# Substitutions in an antibody Fv against UPF0235 protein azo3464

The binder covers a surface of the bacterial UPF0235 protein azo3464 made of a strand edge, two helices and neighboring loops. All structures and effects on binding described here come from prediction, not from experiment.

Target: MADWVREAADGSLTLTLHIQPGARQTGFAGLHGEAMKIRLAAPPVDGKANAALCAFLADFCEVPKSAVTLVSGETSRAKRVRVETKTPGLAGRLRALG

Starting binder: VH: QVQLVQSGAEVKKPGSSVKVSCKASGGSVSRLRLSWVRQAPGQGLEWMGWIQAKYVVKNYAQKFQGRVIITADESSNTAYMELNSLKSEDTAVYYCAKMRSRRDDDSSGAFIDVLAIWGQGTMVTVSS VL: DIVLTQTPLSLPVSLGDQASISCRSSQSLVDSNGDLFLHWYLQKPGQSPKLLIYKGSNRFSGVPDRFSGSGSGTDFTLKISRVEAEDLGVYFCSQDYHGKPTTFGAGTKLELK

Predicted structure:
């Protein structure tokens, strides 16, 4: 079973993502292999796409932007993102997406 | 504070469809995480699915896959639940309910998915 | 699906009594972080359900402190320390354990003797 949401002991989450920039609307697009696919309404310029991704996730997770950091894949569509939170239930909220 | 007002009662024939509306006020329908829950007469509560249109996500209960369509219309600030191929066992009160978000509660750090705000319900009767 | 079993199904009381309602889950509702995914709702006659208790023991805004929730694992309890007329109705437990469809208990009707 693919598990794109990994929980750490401190409650932080690591998300395994596949990113498609240049979309009309930013949103989740279901599982893509072992990753969650996200379409981004952002130009395919790494700095802008990465910033848009982190802002989207921060808004969805209802955490400050500073709590969302890109861990790997700065120039790749295959990305890992860390969400620093101790808010209960967020992992389940994310897993319900796919 | 968000309020949810639903459309009026309906009487339907088996095999037909129903589309129940849920108008939001005090917040944007596209930003809300909205669930639909039904309650057959004298029975318990049954979750049907949810939508959060801002993030392009929906989730339907397995029982209703293929029969239920949940949508949101930003211009009217209204969500809809359409149930097709109606049967007599679909007779129920249908509720829309807003899931709680962290920003809806002054409890710092608390974030859970619970049904905090409910519409008044819409009775749908399917008579054979 | 996660099955929630409530007991009793009917609970006759006198005003001023203590009341205790049980909810048992077919699986643990506590995750690896220790977080609880069981909630309580009250449906008064002719009304929509209203959230009372979330995450086992947290009172929702505006809920009087005579309501308390407790429990862990698979066994959960809602207590009312001193029943008032406005407390009459049907109480439902509910779970939203991550990765599982939301389910509800069958309800416990709190009614006057």
């Amino acid at each position: 079973m693919a598990d794109w949401v990994r929980e750490a002991a401190d409650g932080s989450l690591t998300l395994t993502l596949h990113i498609q920039p240049g979309a009309r609307q930013t949103g989740f697009a279901g599982l893509h292999g072992e990753a969650m696919k996200i379409r981004l309404a952002a130009p395919p310029v790494d700095g802008k796409a990465n910033a848009a991704l982190c802002a989207f996730l921060a808004d969805f997770c209802e955490v400050p932007k500073s709590a969302v950091t890109l861990v790997s894949g700065e120039t790749s569509r295959a990305k890992r993102v860390r969400v620093e939170t101790k808010t209960p239930g967020l992992a389940g909220r994310l897993r319900a997406l796919g | 504070q968000v309020q949810l007002v639903q459309s009026g009662a309906e009487v339907k024939k088996p095999g037909s469809s129903v589309k129940v509306s849920c108008k939001a006020s005090g917040g944007s329908v596209s930003r809300l995480r909205l669930s639909w829950v039904r309650q057959a007469p004298g029975q318990g509560l049954e979750w049907m699915g949810w939508i959060q249109a801002k993030y392009v996500v929906k989730n339907y209960a397995q029982k209703f896959q293929g029969r239920v369509i949940i949508t949101a219309d930003e211009s009217s600030n209204t969500a809809y639940m359409e149930l097709n191929s109606l049967k007599s066992e679909d007779t129920a009160v249908y509720y829309c309910a807003k899931m709680r978000s962290r920003r809806d509660d002054d409890s710092s750090g608390a974030f859970i998915d619970v049904l905090a705000i409910w519409g008044q319900g819409t009775m749908v009767t399917v008579s054979s | 699906d996660i099955v929630l079993t409530q007991t009793p199904l009917s609970l006759p009381v006198s005003l001023g009594d203590q009341a205790s309602i049980s909810c048992r889950s077919s699986q643990s509702l506590v995750d690896s972080n220790g977080d609880l995914f069981l909630h309580w709702y009250l449906q008064k006659p002719g009304q929509s359900p209203k959230l009372l208790i979330y995450k086992g023991s947290n009172r929702f805004s505006g809920v009087p402190d005579r309501f308390s929730g407790s429990g862990s694992g698979t066994d959960f309890t809602l207590k009312i320390s001193r029943v008032e007329a406005e407390d009459l109705g049907v109480y439902f437990c509910s779970q939203d354990y991550h990765g599982k469809p939301t389910t509800f208990g069958a309800g416990t009707k709190l009614e006057l003797k």

H: marks the binder's heavy chain and L: its light chain, each numbered sequentially; unprefixed residues belong to the target. Each step is compared with the parent sequence, the best design up to that point.

## Step 1: H:arginine 33 to tyrosine, H:tyrosine 55 to phenylalanine, H:serine 101 to glycine, H:isoleucine 112 to aspartate

Q: How do these heavy-chain changes fare together?

A: They are strongly disfavored by the calculation. In the parent, H:Tyr55 of CDR-H2 and H:Ser101 of CDR-H3 hydrogen-bond to Asp59 and Glu62, respectively. Both hydroxyls disappear, but the variant cannot be placed reliably, and no single cause emerges.

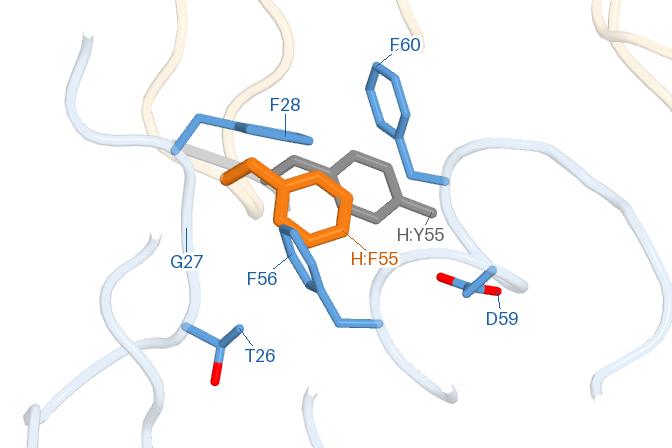
H:tyrosine 55 to phenylalanine, overlaid on the earlier pose near Phe28 and Asp59, with the old side chain gray, the new orange and target residues blue. The close-ups each come from a single predicted structure, whose polar contacts are dashed; the text goes by what most predictions agree on, which may be fewer bonds.

## Step 2: H:valine 57 to alanine

Q: What does a smaller side chain do in CDR-H2?

A: It is expected to enhance affinity greatly, and becomes part of the parent sequence. Valine presses against Phe28 and Leu97, whereas alanine only grazes them and Phe60. Removing the branched side chain may let the loop settle more comfortably.

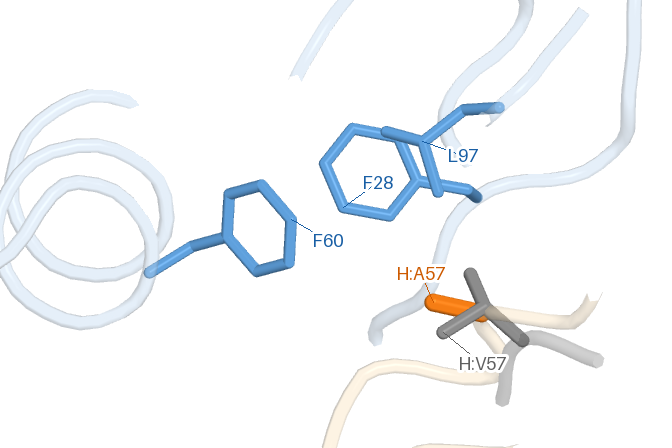
H:valine 57 to alanine, beside Phe28, Phe60 and Leu97.

## Step 3: H:aspartate 113 to glutamate, L:histidine 98 to glutamine

Q: What follows from changing both CDR3 loops?

A: The pair is computed to be favorable and is kept. L:Gln98 hydrogen-bonds to Arg95, where histidine merely brushed Gly89 and Gly92, and H:Arg102 now packs against Glu62. These gains may outweigh the lost salt bridge from H:Asp113 to Arg93.

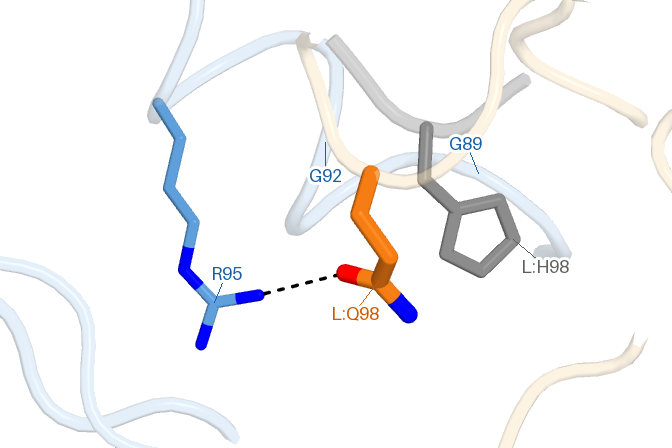
L:histidine 98 to glutamine, near Gly92 and Arg95.

## Step 4: H:tyrosine 55 to tryptophan, H:methionine 99 to glutamate, H:arginine 103 to phenylalanine, H:glycine 109 to serine

Q: How does this combination compare?

A: It is predicted to be harmful and is dropped. Tryptophan retains tyrosine's contacts, but H:Phe103 loses arginine's salt bridges to Asp59 and Glu62. An uncharged ring plausibly suits that acidic patch poorly, though its effect is not isolated.

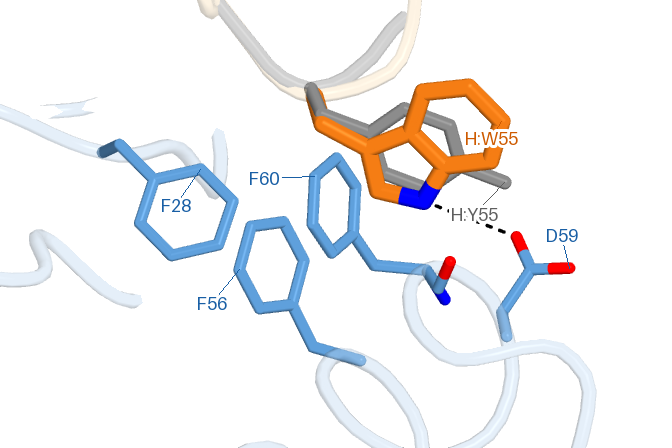
H:tyrosine 55 to tryptophan, among Phe28, Phe56, Asp59 and Phe60.

## Step 5: H:arginine 31 to tyrosine, H:glutamine 52 to glutamate, H:glycine 109 to tryptophan, L:glutamine 98 to glutamate

Q: What do added rings and acids bring?

A: They are expected to reduce affinity, so the parent stays. H:Glu52 turns a hydrogen bond with Arg93 into a salt bridge, but L:Glu98 loses the bond to Arg95, and H:Trp50 leaves Leu97. Neither new ring packs firmly.

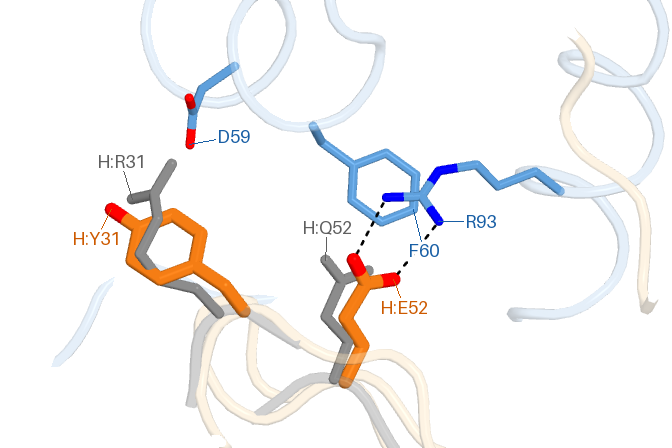
H:glutamine 52 to glutamate and H:arginine 31 to tyrosine, with Asp59 and Arg93.

## Step 6: H:tyrosine 55 to phenylalanine, L:asparagine 33 to tyrosine

Q: What happens when one tyrosine goes and another arrives?

A: The exchange is predicted to be harmless, and the parent stands. H:Phe55 keeps the backbone hydrogen bond to Phe28 and the packing against Phe28, Phe56, Asp59 and Phe60, suggesting that the hydroxyl's bond to Asp59 is dispensable. L:Tyr33 in CDR-L1 newly reaches Pro88.

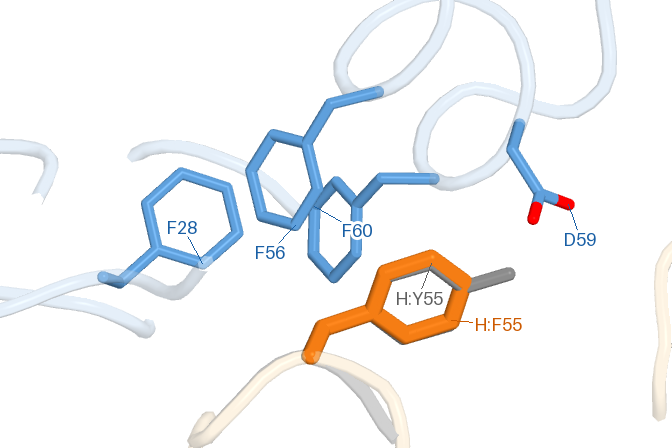
H:tyrosine 55 to phenylalanine, beside Phe28, Asp59 and Phe60.

## Step 7: H:tyrosine 55 to glutamine, H:arginine 102 to lysine, H:alanine 110 to isoleucine, L:glycine 99 to aspartate

Q: How does the calculation judge this set?

A: It is strongly disfavored and discarded, with no dependable pose. Glutamine removes the ring from the target's phenylalanine cluster, a plausible cause, although enlarging H:Ala110 against Pro88 could also contribute.

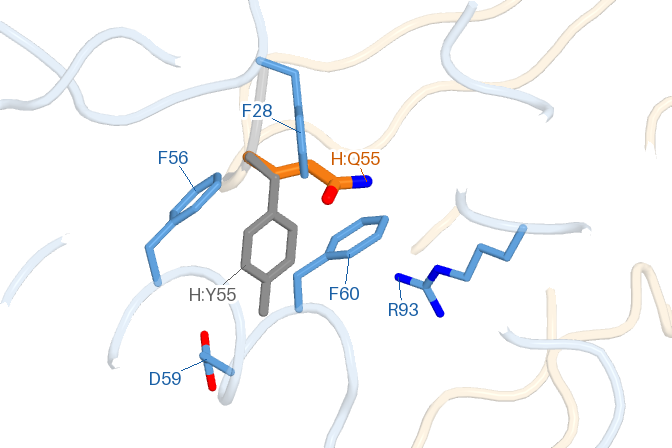
H:tyrosine 55 to glutamine, overlaid on the earlier pose near Phe28, Phe56 and Phe60.

## Step 8: H:arginine 102 to lysine

Q: What does this substitution do alone?

A: Affinity is expected to stay about the same, and arginine is retained. Lysine, also long and positive, reproduces the hydrogen bonds and packing with Glu62 and Thr87. It is therefore unlikely to explain step 7 by itself.

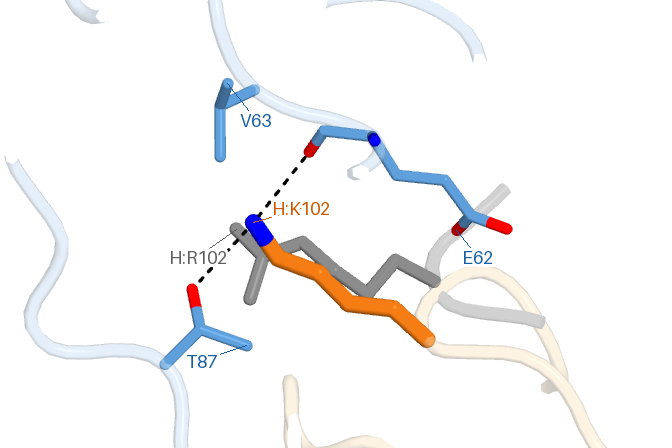
H:arginine 102 to lysine, beside Glu62 and Thr87.

## Step 9: H:arginine 33 to alanine, H:tyrosine 55 to phenylalanine, L:asparagine 33 to tyrosine, L:aspartate 35 to phenylalanine

Q: How does the step 6 pair fare with further CDR1 changes?

A: The combination is favored by the calculation, and all four substitutions enter the parent sequence. H:Ala33 removes a positive charge beside Arg93, against which H:Trp50 now packs. L:Tyr33 lies against Lys86 and Pro88, and L:Phe35 takes over aspartate's contact with Pro88. Because the step 6 pair was neutral, charge relief or better nonpolar cover of the proline probably contributes.

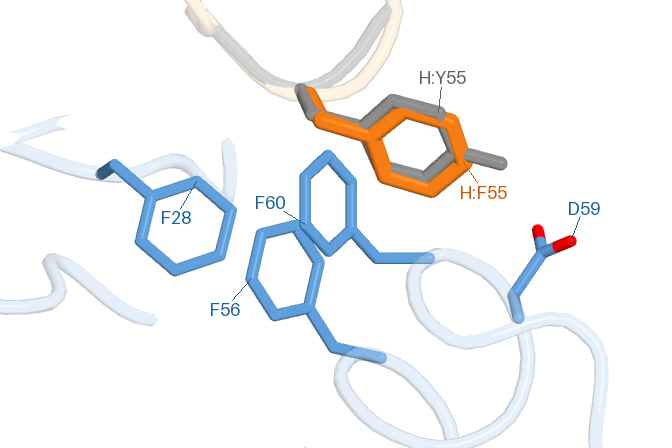
H:tyrosine 55 to phenylalanine, with Phe28, Phe56 and Phe60.

## Step 10: H:lysine 58 to methionine, L:tyrosine 33 to leucine, L:phenylalanine 37 to leucine, L:glycine 99 to tyrosine

Q: What is the effect of this mostly light-chain set?

A: It is computed to be unfavorable and is set aside. L:Leu33 preserves tyrosine's contacts and L:Tyr99 reaches Arg95, but L:Leu37 loses phenylalanine's packing on Gly89. A flat ring may cover that glycine better.

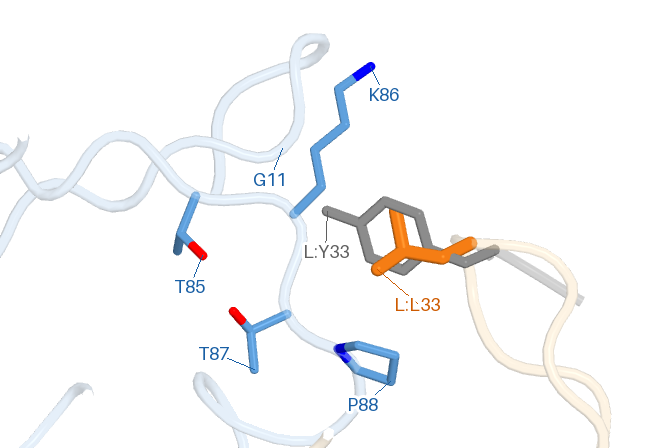
L:tyrosine 33 to leucine, near Lys86 and Pro88.

## Step 11: L:tyrosine 33 to glycine, L:phenylalanine 35 to asparagine

Q: What if these CDR-L1 rings are removed?

A: Their removal is predicted to be harmless, leaving the parent unchanged. Glycine gives up Lys86 and Pro88, while asparagine still meets Pro88. The rings seem optional, which points indirectly to H:Ala33 in step 9.

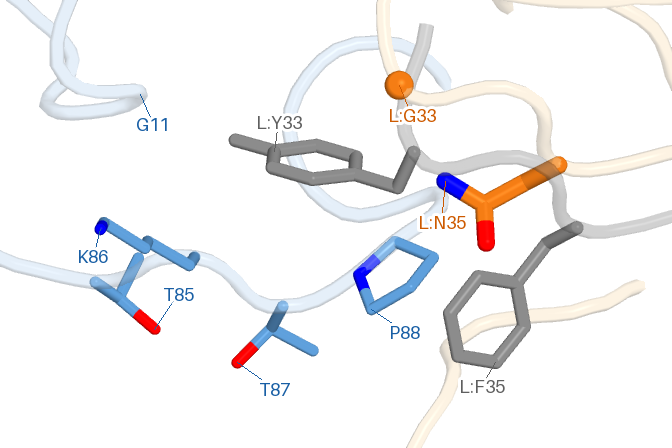
L:tyrosine 33 to glycine and L:phenylalanine 35 to asparagine, near Lys86 and Pro88.

## Step 12: H:phenylalanine 55 to asparagine

Q: How does a small amide fare here?

A: It is expected to reduce affinity sharply and is not adopted. No reliable pose remains. This lone substitution suggests that the interface depends on a large ring against Phe28, Phe56 and Phe60.

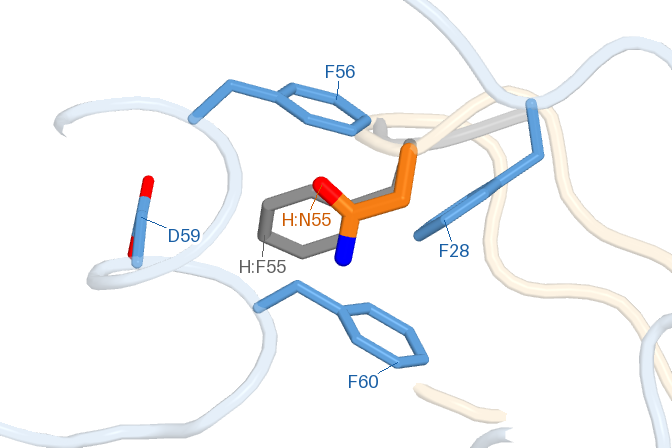
H:phenylalanine 55 to asparagine, overlaid on the earlier pose near Phe28, Phe56 and Phe60.

## Step 13: H:phenylalanine 111 to lysine, L:phenylalanine 37 to serine

Q: What comes of making these positions polar?

A: The calculation disfavors it, and both rings stay. H:Phe111 in CDR-H3 nestles among Cys61, Glu62, Thr87, Gly89, Leu90 and Arg93, and its backbone hydrogen-bonds to Pro88. Lysine holds none of these contacts, perhaps because its charge suits the partly nonpolar site poorly. L:Ser37 also loses Gly89.

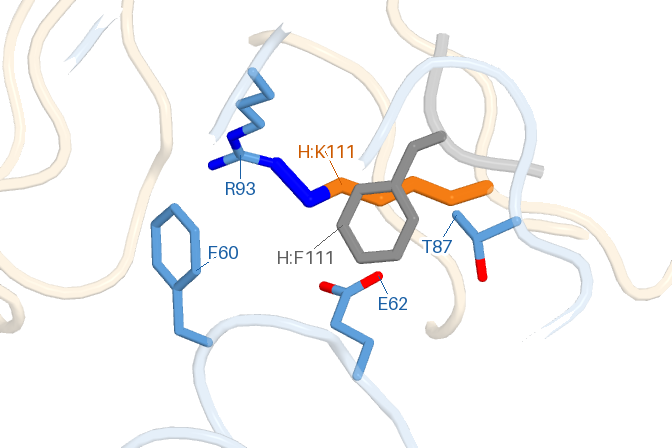
H:phenylalanine 111 to lysine near Glu62, Thr87 and Arg93, with the old binder overlaid on the new pose.

## Step 14: H:arginine 31 to glycine, H:serine 101 to threonine, H:phenylalanine 111 to tryptophan, L:phenylalanine 37 to leucine

Q: How does this mix of sizes perform?

A: It is predicted to be harmful and is not kept. H:Thr101 still bonds to Glu62, and H:Trp111 keeps most of phenylalanine's contacts. However, H:Gly31 forfeits a salt bridge to Asp59 and L:Leu37 again misses Gly89; either loss could matter.

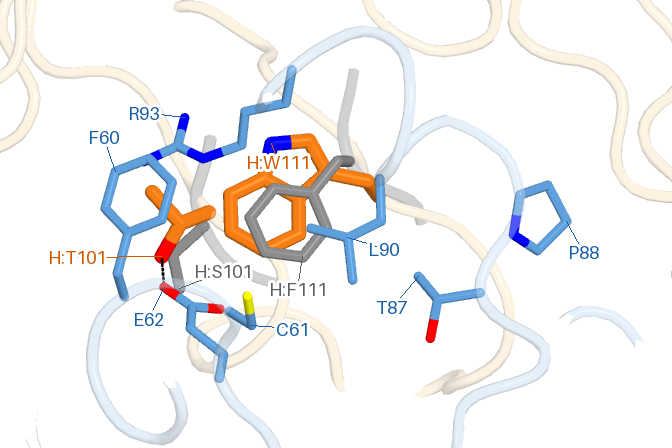
H:phenylalanine 111 to tryptophan and H:serine 101 to threonine, near Glu62, Pro88 and Leu90.

## Step 15: H:arginine 102 to tyrosine, H:arginine 103 to serine

Q: What happens without these CDR-H3 charges?

A: The variant is computed to be highly unfavorable, so the arginines remain. Both positions let go of Glu62, the bond to Thr87 disappears, and the binder shifts. Long, positive side chains probably help hold this loop in place.

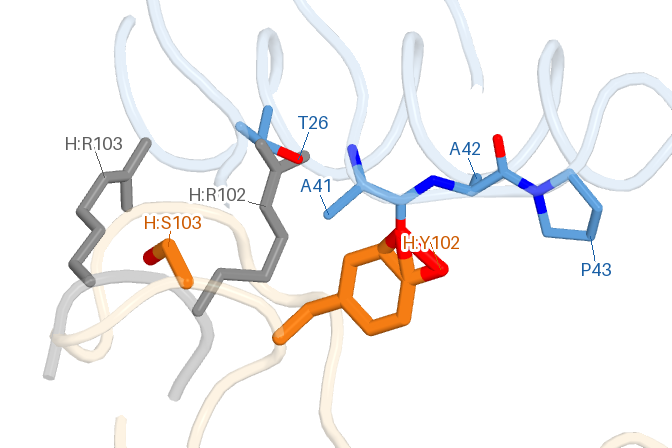
H:arginine 102 to tyrosine and H:arginine 103 to serine, with Thr26, Ala42 and Pro43 drawn and the old binder overlaid on the new pose.

## Step 16: H:alanine 33 to leucine, H:alanine 57 to valine

Q: What does extra nonpolar bulk do?

A: A large drop in affinity is expected, and both alanines stay. H:Leu33 only skims Arg93, as alanine does. H:Val57 trades Phe60 for Phe28 and Leu97, while H:Trp50, H:Asn59 and H:Ser101 lose contacts. Together with step 2, this suggests that valine props the interface apart.

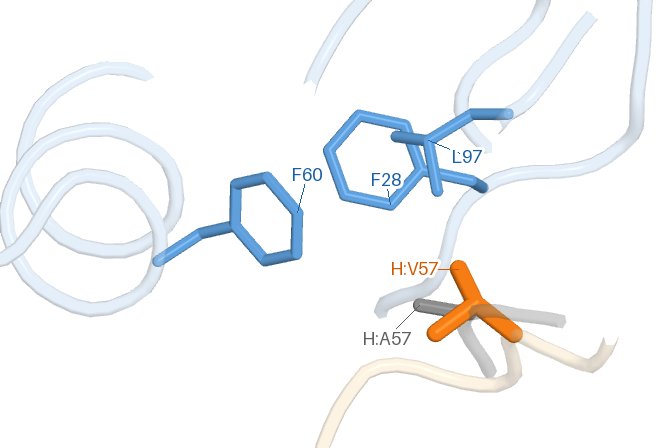
H:alanine 57 to valine, beside Phe28, Phe60 and Leu97.

## Step 17: H:phenylalanine 55 to histidine

Q: How does a polar ring compare?

A: Histidine is disfavored by the calculation and is not retained. It keeps phenylalanine's contacts and adds a hydrogen bond to Asp59, so the contacts alone do not explain the result. A smaller, more polar ring may bury less favorably among phenylalanines.

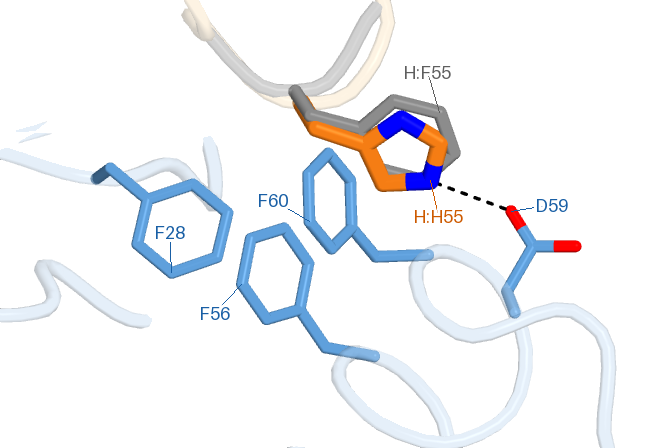
H:phenylalanine 55 to histidine, among Phe28, Asp59 and Phe60.

## What the target wants

The best design comes from step 9 and carries the substitutions of steps 2, 3 and 9. It is strongly favored over the start, with a confidently predicted interface.

Final binder: VH: QVQLVQSGAEVKKPGSSVKVSCKASGGSVSRLALSWVRQAPGQGLEWMGWIQAKFVAKNYAQKFQGRVIITADESSNTAYMELNSLKSEDTAVYYCAKMRSRRDDDSSGAFIEVLAIWGQGTMVTVSS VL: DIVLTQTPLSLPVSLGDQASISCRSSQSLVDSYGFLFLHWYLQKPGQSPKLLIYKGSNRFSGVPDRFSGSGSGTDFTLKISRVEAEDLGVYFCSQDYQGKPTTFGAGTKLELK

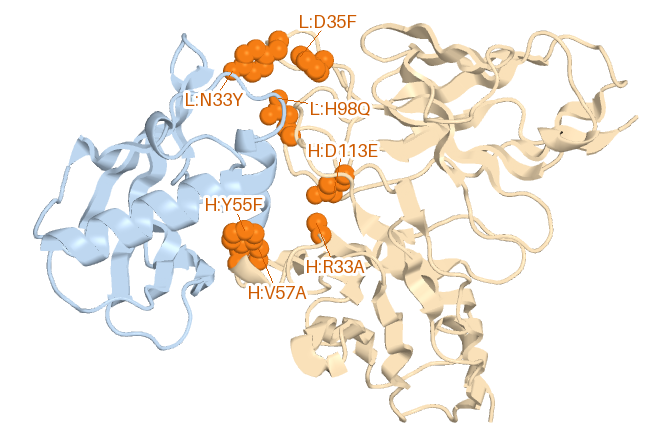
The final complex, with the target pale blue, the binder pale orange and side chains that differ from the start as orange spheres.

The predictions favor phenylalanine or tyrosine at H:55, against Phe28, Phe56 and Phe60, with a small alanine at H:57. They favor arginine or lysine at H:102 and, judging from combined changes, arginine at H:103, both facing Glu62. Combined changes also support phenylalanine at H:111 near Leu90 and at L:37 over Gly89, and a small, uncharged H:33 beside Arg93. The rings at L:33 and L:35 appear optional.

The calculations argue against amides or histidine at H:55, valine at H:57, and stripping CDR-H3 of its central ring or its positive charges near Glu62.